A histidine on a short helix, flanked by an isoleucine and surrounded farther out by arginines, marks the binding site on this zinc-finger-containing protein from Escherichia coli. The binder is a helical miniprotein of 71 residues. All structures and outcomes described here come from computation, and none has been measured.

Target sequence: IADVRPIVICTYCGNKAQLRKGALMPFSSTPTTENKYYWICSPCNAWVGCHKNSGRPLGTPAKENLRILRAQVRKLFDSYQQKTNISRNEANRWLSRKLNCRIHECHIGYFNESMCNRASEILITEINKLAKNTYPPDSF

Starting binder: QLERDAKLASETKDYVDDLAEDYDLKMSKKARRDLFNFAMEELKDNPDDEYDVQDFFSDNFDELAKEYGLQ

This is the structural model for those sequences.
Amino acid sequence: IADVRPIVICTYCGNKAQLRKGALMPFSSTPTTENKYYWICSPCNAWVGCHKNSGRPLGTPAKENLRILRAQVRKLFDSYQQKTNISRNEANRWLSRKLNCRIHECHIGYFNESMCNRASEILITEINKLAKNTYPPDSF
Amino acid sequence: QLERDAKLASETKDYVDDLAEDYDLKMSKKARRDLFNFAMEELKDNPDDEYDVQDFFSDNFDELAKEYGLQ
């Protein structure tokens, strides 16, 4: 792929998002966030972070509720992968089949609220099933 | 570096195979090889060691679909 700055479109209004340093974002900066970069659609107050050491977006700009939902799915997905000790590809493929979507569509950074809720329900159910099966016999 | 490249190659091949399955294996052998090579070229030189094959294909699918006949 050519080394061209990405075009990031806000899914709420269809306008281009702008790349902005964390210190200039409309939230309180911290040492963790002030030097990171974000793609923001200011009219919608929708934003998404970037991959480490690049301007590539982690997904589509999201309003607060969607950001919370995506963060929840990511935590659940990581937990599922850890507990099953399978590869990331295998976990992604499993989730794509549970969601009935193609493998390239199964990316948390691109999920809308409905997909986040579906993914969380699937993951919580499976994690709970695994927790019941991994009860250590020496626990008191 | 060689262990990282081997793991990346295995993951990339598995992903391309999954993508081909989703398109009812209509993807030609040449298209699969070209996609594999293109993804490897981009991913192995990426300084973000957490940027993986899923990120690459999710970010670039529309362009790849046109270029390699993923319709």

The binder's first helix lies against target Arg93, Arg102 and Ile103, its third helix faces His104, His107 and Tyr110, and a loop reaches toward His51 and Lys52. Each trial alters the baseline, meaning the best design so far.

The first trial changes tyrosine 15 to phenylalanine, with no appreciable effect on predicted affinity. In the first helix, Tyr15 packs against target Ile103 and hydrogen-bonds to the His104 backbone. Phenylalanine lacks the hydroxyl but packs against both residues, which may offset the missing bond. Tyrosine stays.

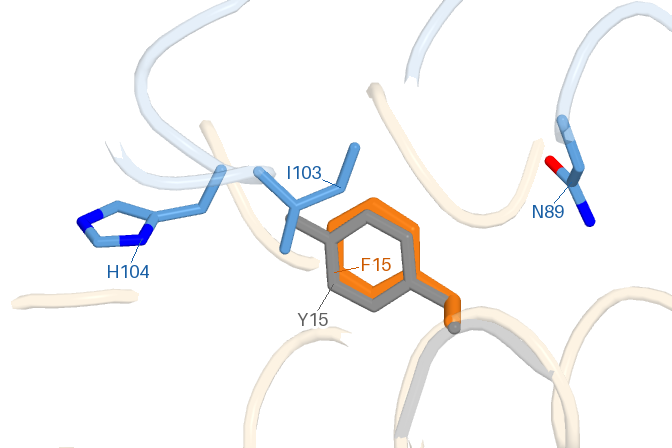
Tyrosine 15 to phenylalanine near target Asn89, Ile103 and His104, with the old side chain gray, the new one orange and the target blue. The close-ups each come from a single predicted structure, whose polar contacts are dashed; some don't hold up in repeat predictions, and the text doesn't count them.

Changing aspartate 48 to leucine also leaves predicted affinity about level. This loop aspartate rests against target His51 and Lys52 and bonds to the lysine's backbone. Leucine makes no lasting contact, but the binder's Glu50 picks up both partners, perhaps compensating. The baseline is unchanged.

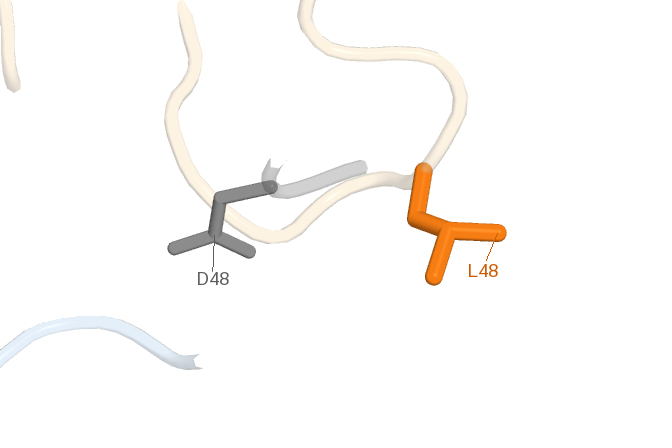
Aspartate 48 to leucine, with the old binder laid onto the new pose.

Serine 58 to aspartate is expected to reduce affinity. From the third helix, the serine hydrogen-bonds to the backbone of target His104 and nestles against His107 and Tyr110. The variant cannot be placed reliably, so the cause is uncertain, but a carboxylate may be costly to bury among these rings.

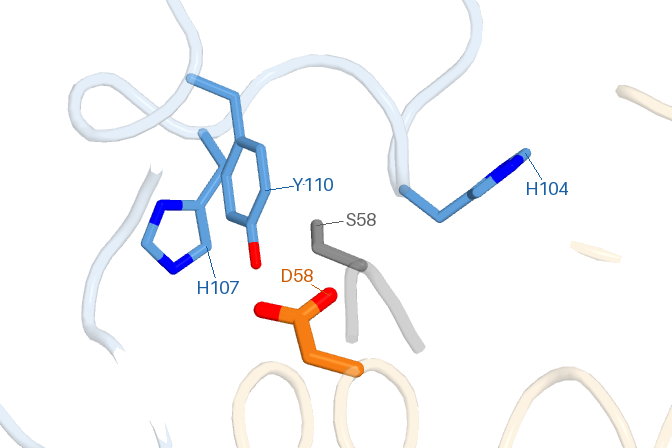
Serine 58 to aspartate beside target His104, His107 and Tyr110.

Glutamate 21 to methionine, together with glutamate 42 to lysine, gives a predicted loss. Glu21 in the first helix forms salt bridges with target Arg93 and Arg97, and Glu42 in the second pairs with Arg56. Neutralizing one acid and reversing the other plausibly weakens attraction to this basic surface, though the variant's pose is uncertain and neither substitution is tested alone.

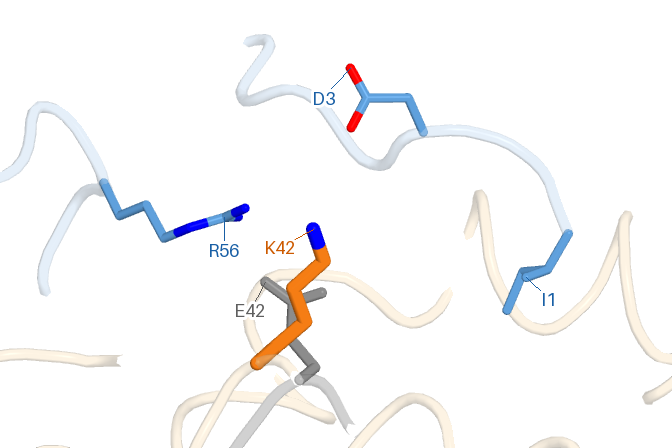
Glutamate 42 to lysine near target Ile1, Asp3 and Arg56.

Serine 58 to threonine with aspartate 59 to glutamine brings a large predicted gain. Threonine preserves the serine's bond and packing while adding a methyl group, which may fill the space better. Asp59 hydrogen-bonds to target Tyr110, whereas the longer glutamine packs on that ring and reaches the Pro57 backbone. The credit cannot be divided, and both substitutions enter the baseline.

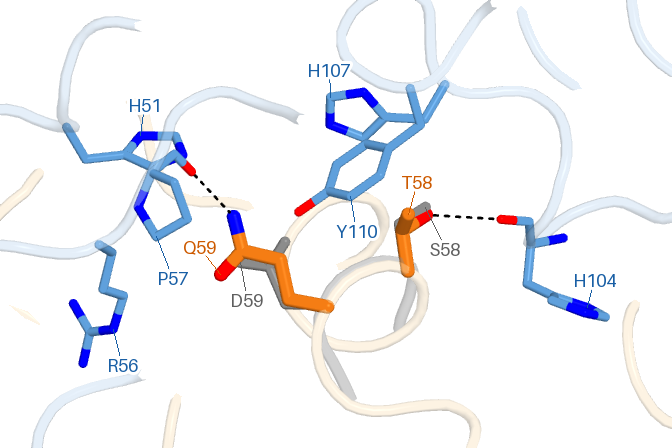
Serine 58 to threonine and aspartate 59 to glutamine near target Pro57, His104, His107 and Tyr110.

Glutamine 54 to asparagine, paired with phenylalanine 61 to glutamine, is expected to reduce affinity sharply. Both lie in the third helix. Gln54 bonds to target Asn92 and the Cys106 backbone and packs on His107, while Phe61 leans on His104. No dependable pose emerges, but a shorter amide might fall short of its partners, and a polar group might replace the ring poorly.

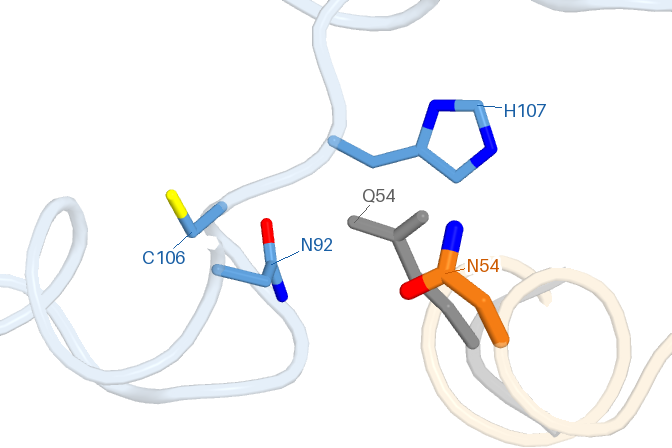
Glutamine 54 to asparagine, laid onto the earlier pose beside target Asn92, Cys106 and His107.

Glutamate 11 to lysine with phenylalanine 38 to methionine produces a predicted loss. In the first helix, Glu11 only grazes target Asn89, whereas lysine packs against it and bonds through its own backbone. In the second, methionine gives up the phenylalanine's packing on target Ile1. Either that lost packing or added positive charge near a basic target could be responsible.

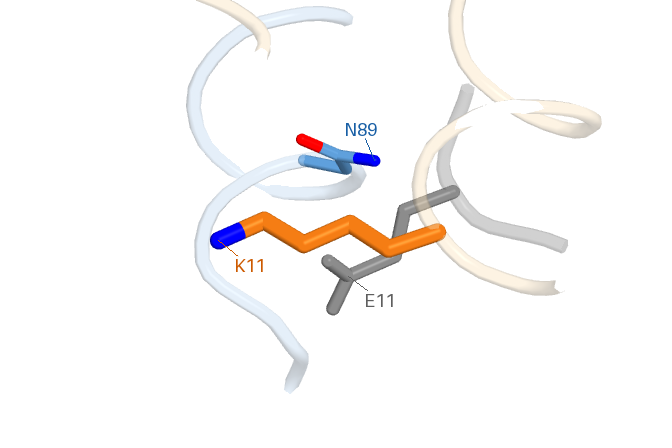
Glutamate 11 to lysine beside target Asn89.

Aspartate 14 to glutamate is expected to enhance affinity. The aspartate, in the first helix, has no persistent partner. An extra methylene keeps the charge and lets the side chain hydrogen-bond to target Asn89, so reach is a likely explanation. Glu14 joins the baseline.

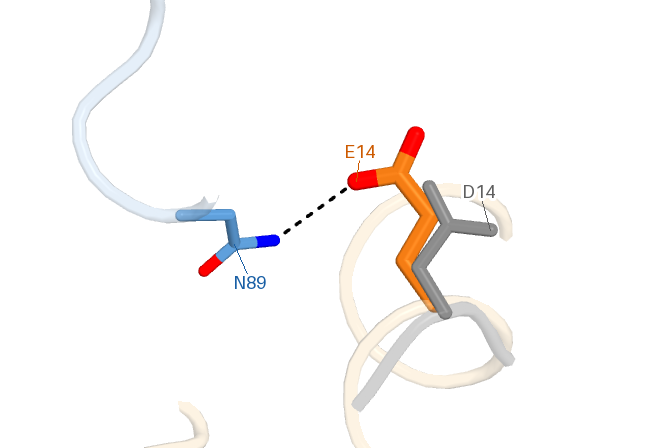
Aspartate 14 to glutamate beside target Asn89.

A large predicted loss follows from glutamate 50 to leucine combined with phenylalanine 61 to leucine. The loop's Glu50 merely brushes target His51, while Phe61 packs on His104. The pair removes a negative charge and swaps a flat ring for a branched side chain, but without a trustworthy pose the cause remains open.

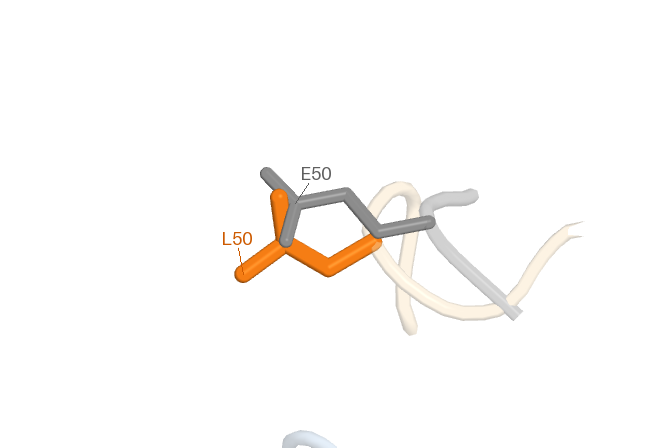
Glutamate 50 to leucine, with no target residue close enough to be drawn.

Phenylalanine 61 to methionine yields a predicted gain and is carried forward. Methionine still packs on target His104, and the binder's Leu19 now joins it there. The backbones of binder Asp22 and Gln71 gain bonds to target Arg102, although Glu14 loses its bond to Asn89. A flexible, unbranched side chain may let the helices settle more closely around the histidine.

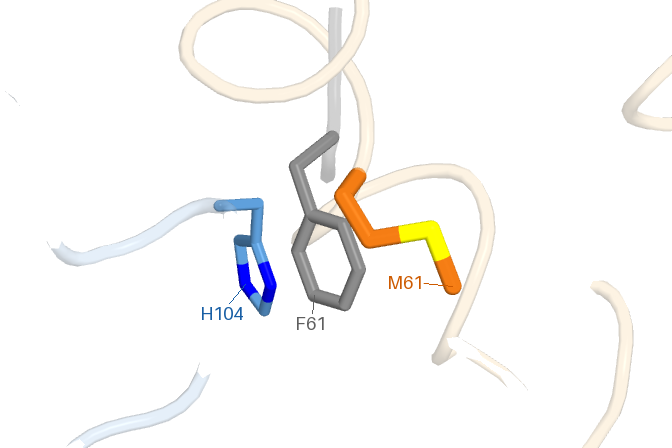
Phenylalanine 61 to methionine against target His104.

Glutamine 54 to leucine is expected to reduce affinity. In this baseline the glutamine hydrogen-bonds to the backbone of target Ile103 and Cys106. Leucine packs on Asn92 and His107 instead, and probably leaves those polar backbone groups without a partner.

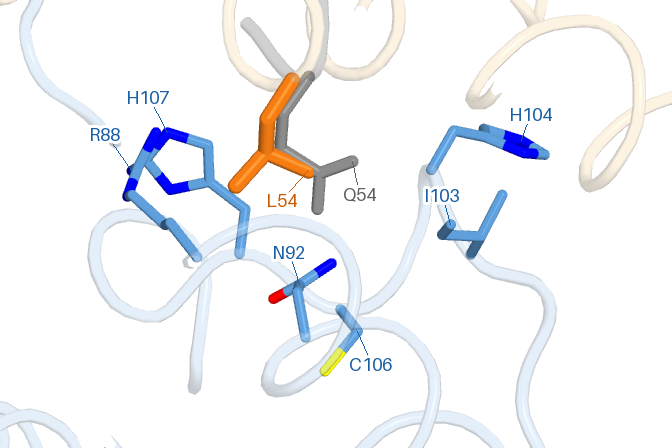
Glutamine 54 to leucine among target Asn92, Ile103, Cys106 and His107.

For glutamate 50 to lysine, the result is a predicted loss. Either side chain makes only glancing contact with target His51, yet farther away the binder's Asp22 loses its salt bridge to Arg93 and its bond to Arg102. Charge reversal near target Lys52 may be unfavorable, though the local contacts do not explain these distant changes.

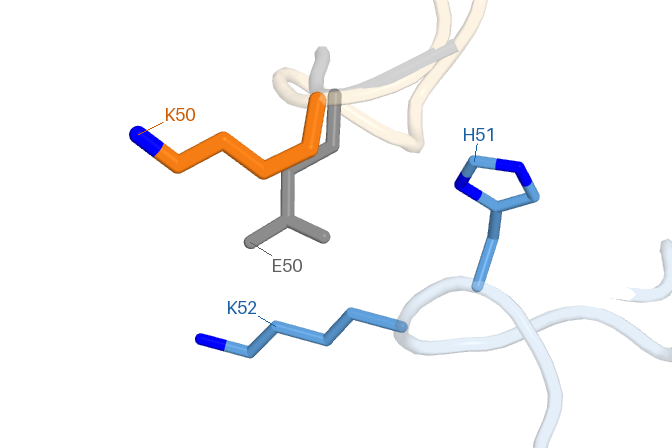
Glutamate 50 to lysine near target His51 and Lys52.

Aspartate 48 to glutamate with glutamine 54 to methionine causes a large predicted loss. Glu48 turns a marginal loop contact into a hydrogen bond with target Ser54 and a salt bridge with Arg56. Met54 packs on Arg88 and Asn92 but forfeits the glutamine's bonds to the target backbone. The earlier leucine result casts suspicion on position 54, although this trial cannot separate the substitutions.

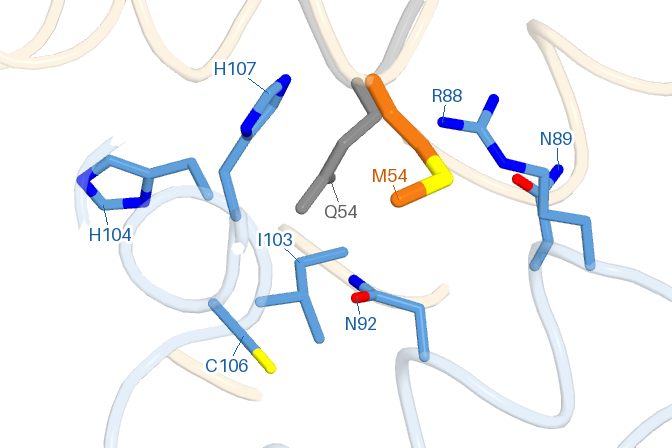
Glutamine 54 to methionine among target Arg88, Asn92, Ile103 and Cys106.

Aspartate 45 to glutamate makes little difference to predicted affinity and is not kept. This loop position has no stable partner, and the longer acid only skims target Ile1.

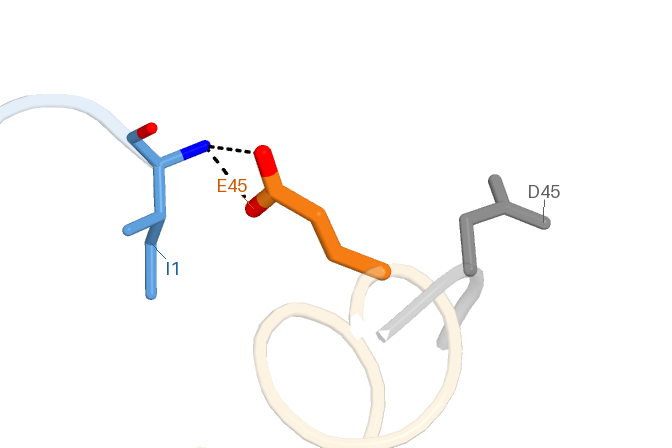
Aspartate 45 to glutamate near target Ile1.

Aspartate 22 to alanine is expected to reduce affinity greatly. From the first helix, Asp22 forms a salt bridge with target Arg93, bonds to the Ile103 backbone, and both packs against and bonds to Arg102. Alanine retains only the packing. Binder Tyr15 and Glu21 also lose polar contacts, suggesting that the carboxylate anchors this whole stretch of helix.

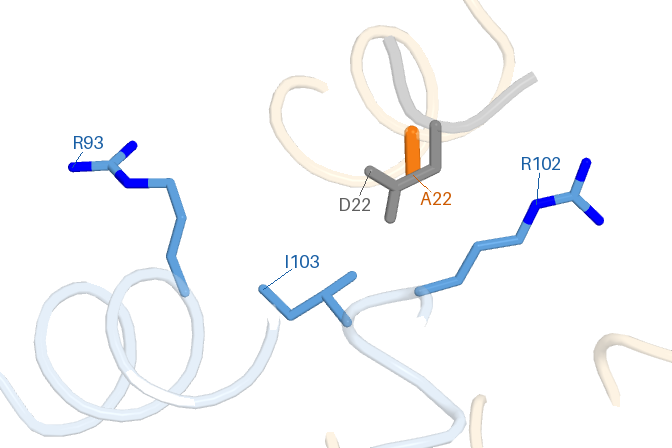
Aspartate 22 to alanine beside target Arg93, Arg102 and Ile103.

Glutamate 3 to alanine with aspartate 45 to glutamate leaves predicted affinity essentially unchanged. Neither the start of the first helix nor this loop position engages the target steadily, before or after. The baseline stands.

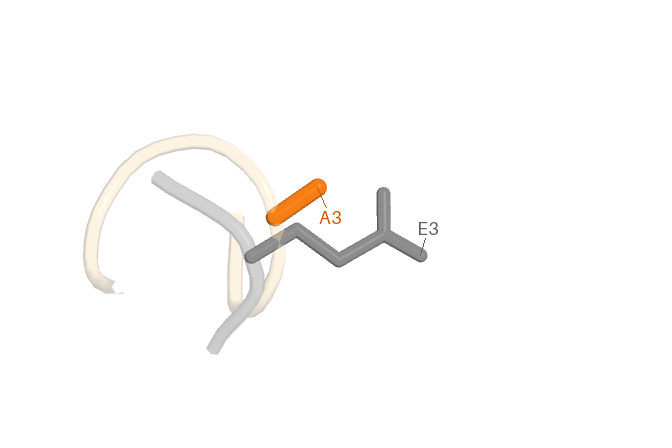
Glutamate 3 to alanine, with no target residue close enough to be drawn.

Glutamate 50 to leucine, now alone, gives a predicted loss. Leucine, like glutamate, hardly meets target His51, while the binder's Asp22 loses its bond to Arg102 and Tyr23 its packing on His104. Since lysine also fares poorly here, the negative charge may matter at a distance, or may help shape the loop.

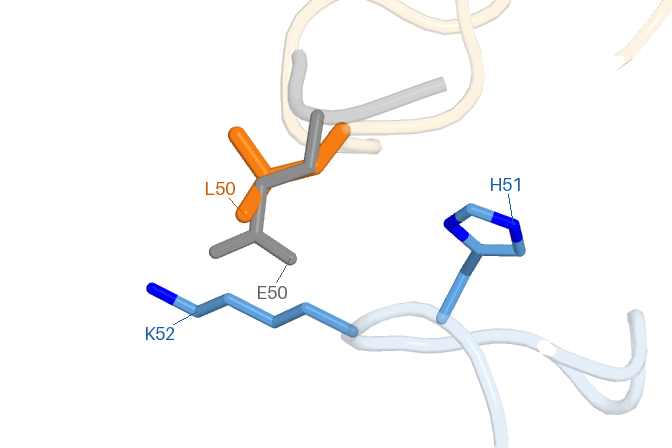
Glutamate 50 to leucine near target His51 and Lys52.

The best design overall carries Glu14, Thr58, Gln59 and Met61. It shows a large predicted gain over the starting binder, and its interface is modelled with confidence.

Final binder: QLERDAKLASETKEYVDDLAEDYDLKMSKKARRDLFNFAMEELKDNPDDEYDVQDFFTQNMDELAKEYGLQ

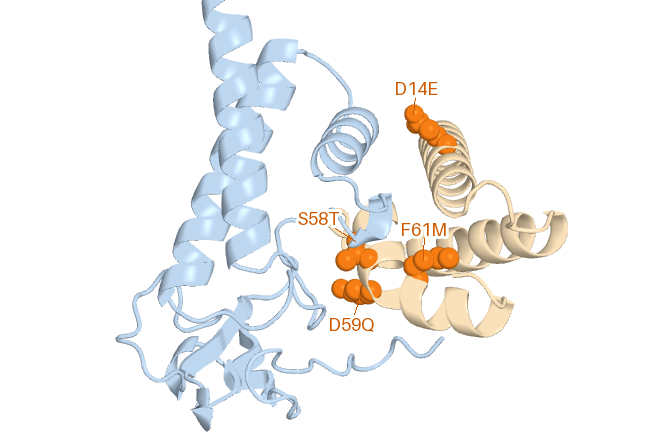
The final complex, with the target pale blue, the binder pale orange and the side chains that differ from the start as orange spheres.

For this target, the predictions favor a binder that presents acids to the arginines and encloses Ile103 and His104. Binder Asp22 appears central, supported by Asp18 and Glu21 around target Arg93 and Arg97, while Glu42 and Asp52 pair with Arg56 and Arg88. Position 54 is best served by glutamine, whose amide reaches the target backbone. Packing around the isoleucine and histidine comes from an aromatic residue at 15, leucine at 19, tyrosine at 23 and a flexible methionine at 61. Threonine 58 and glutamine 59 are favored as a pair against target Tyr110. Glutamate is preferred to aspartate at 14, although it ends up near the like charge of target Glu90 and its bond to Asn89 does not persist.

The predictions argue against trimming Asp22, placing a hydrophobic side chain at 54, introducing aspartate at 58, or replacing Glu50 with leucine or lysine. Extra contacts at the edge of the site are not expected to make up for lost hydrogen bonds at its center.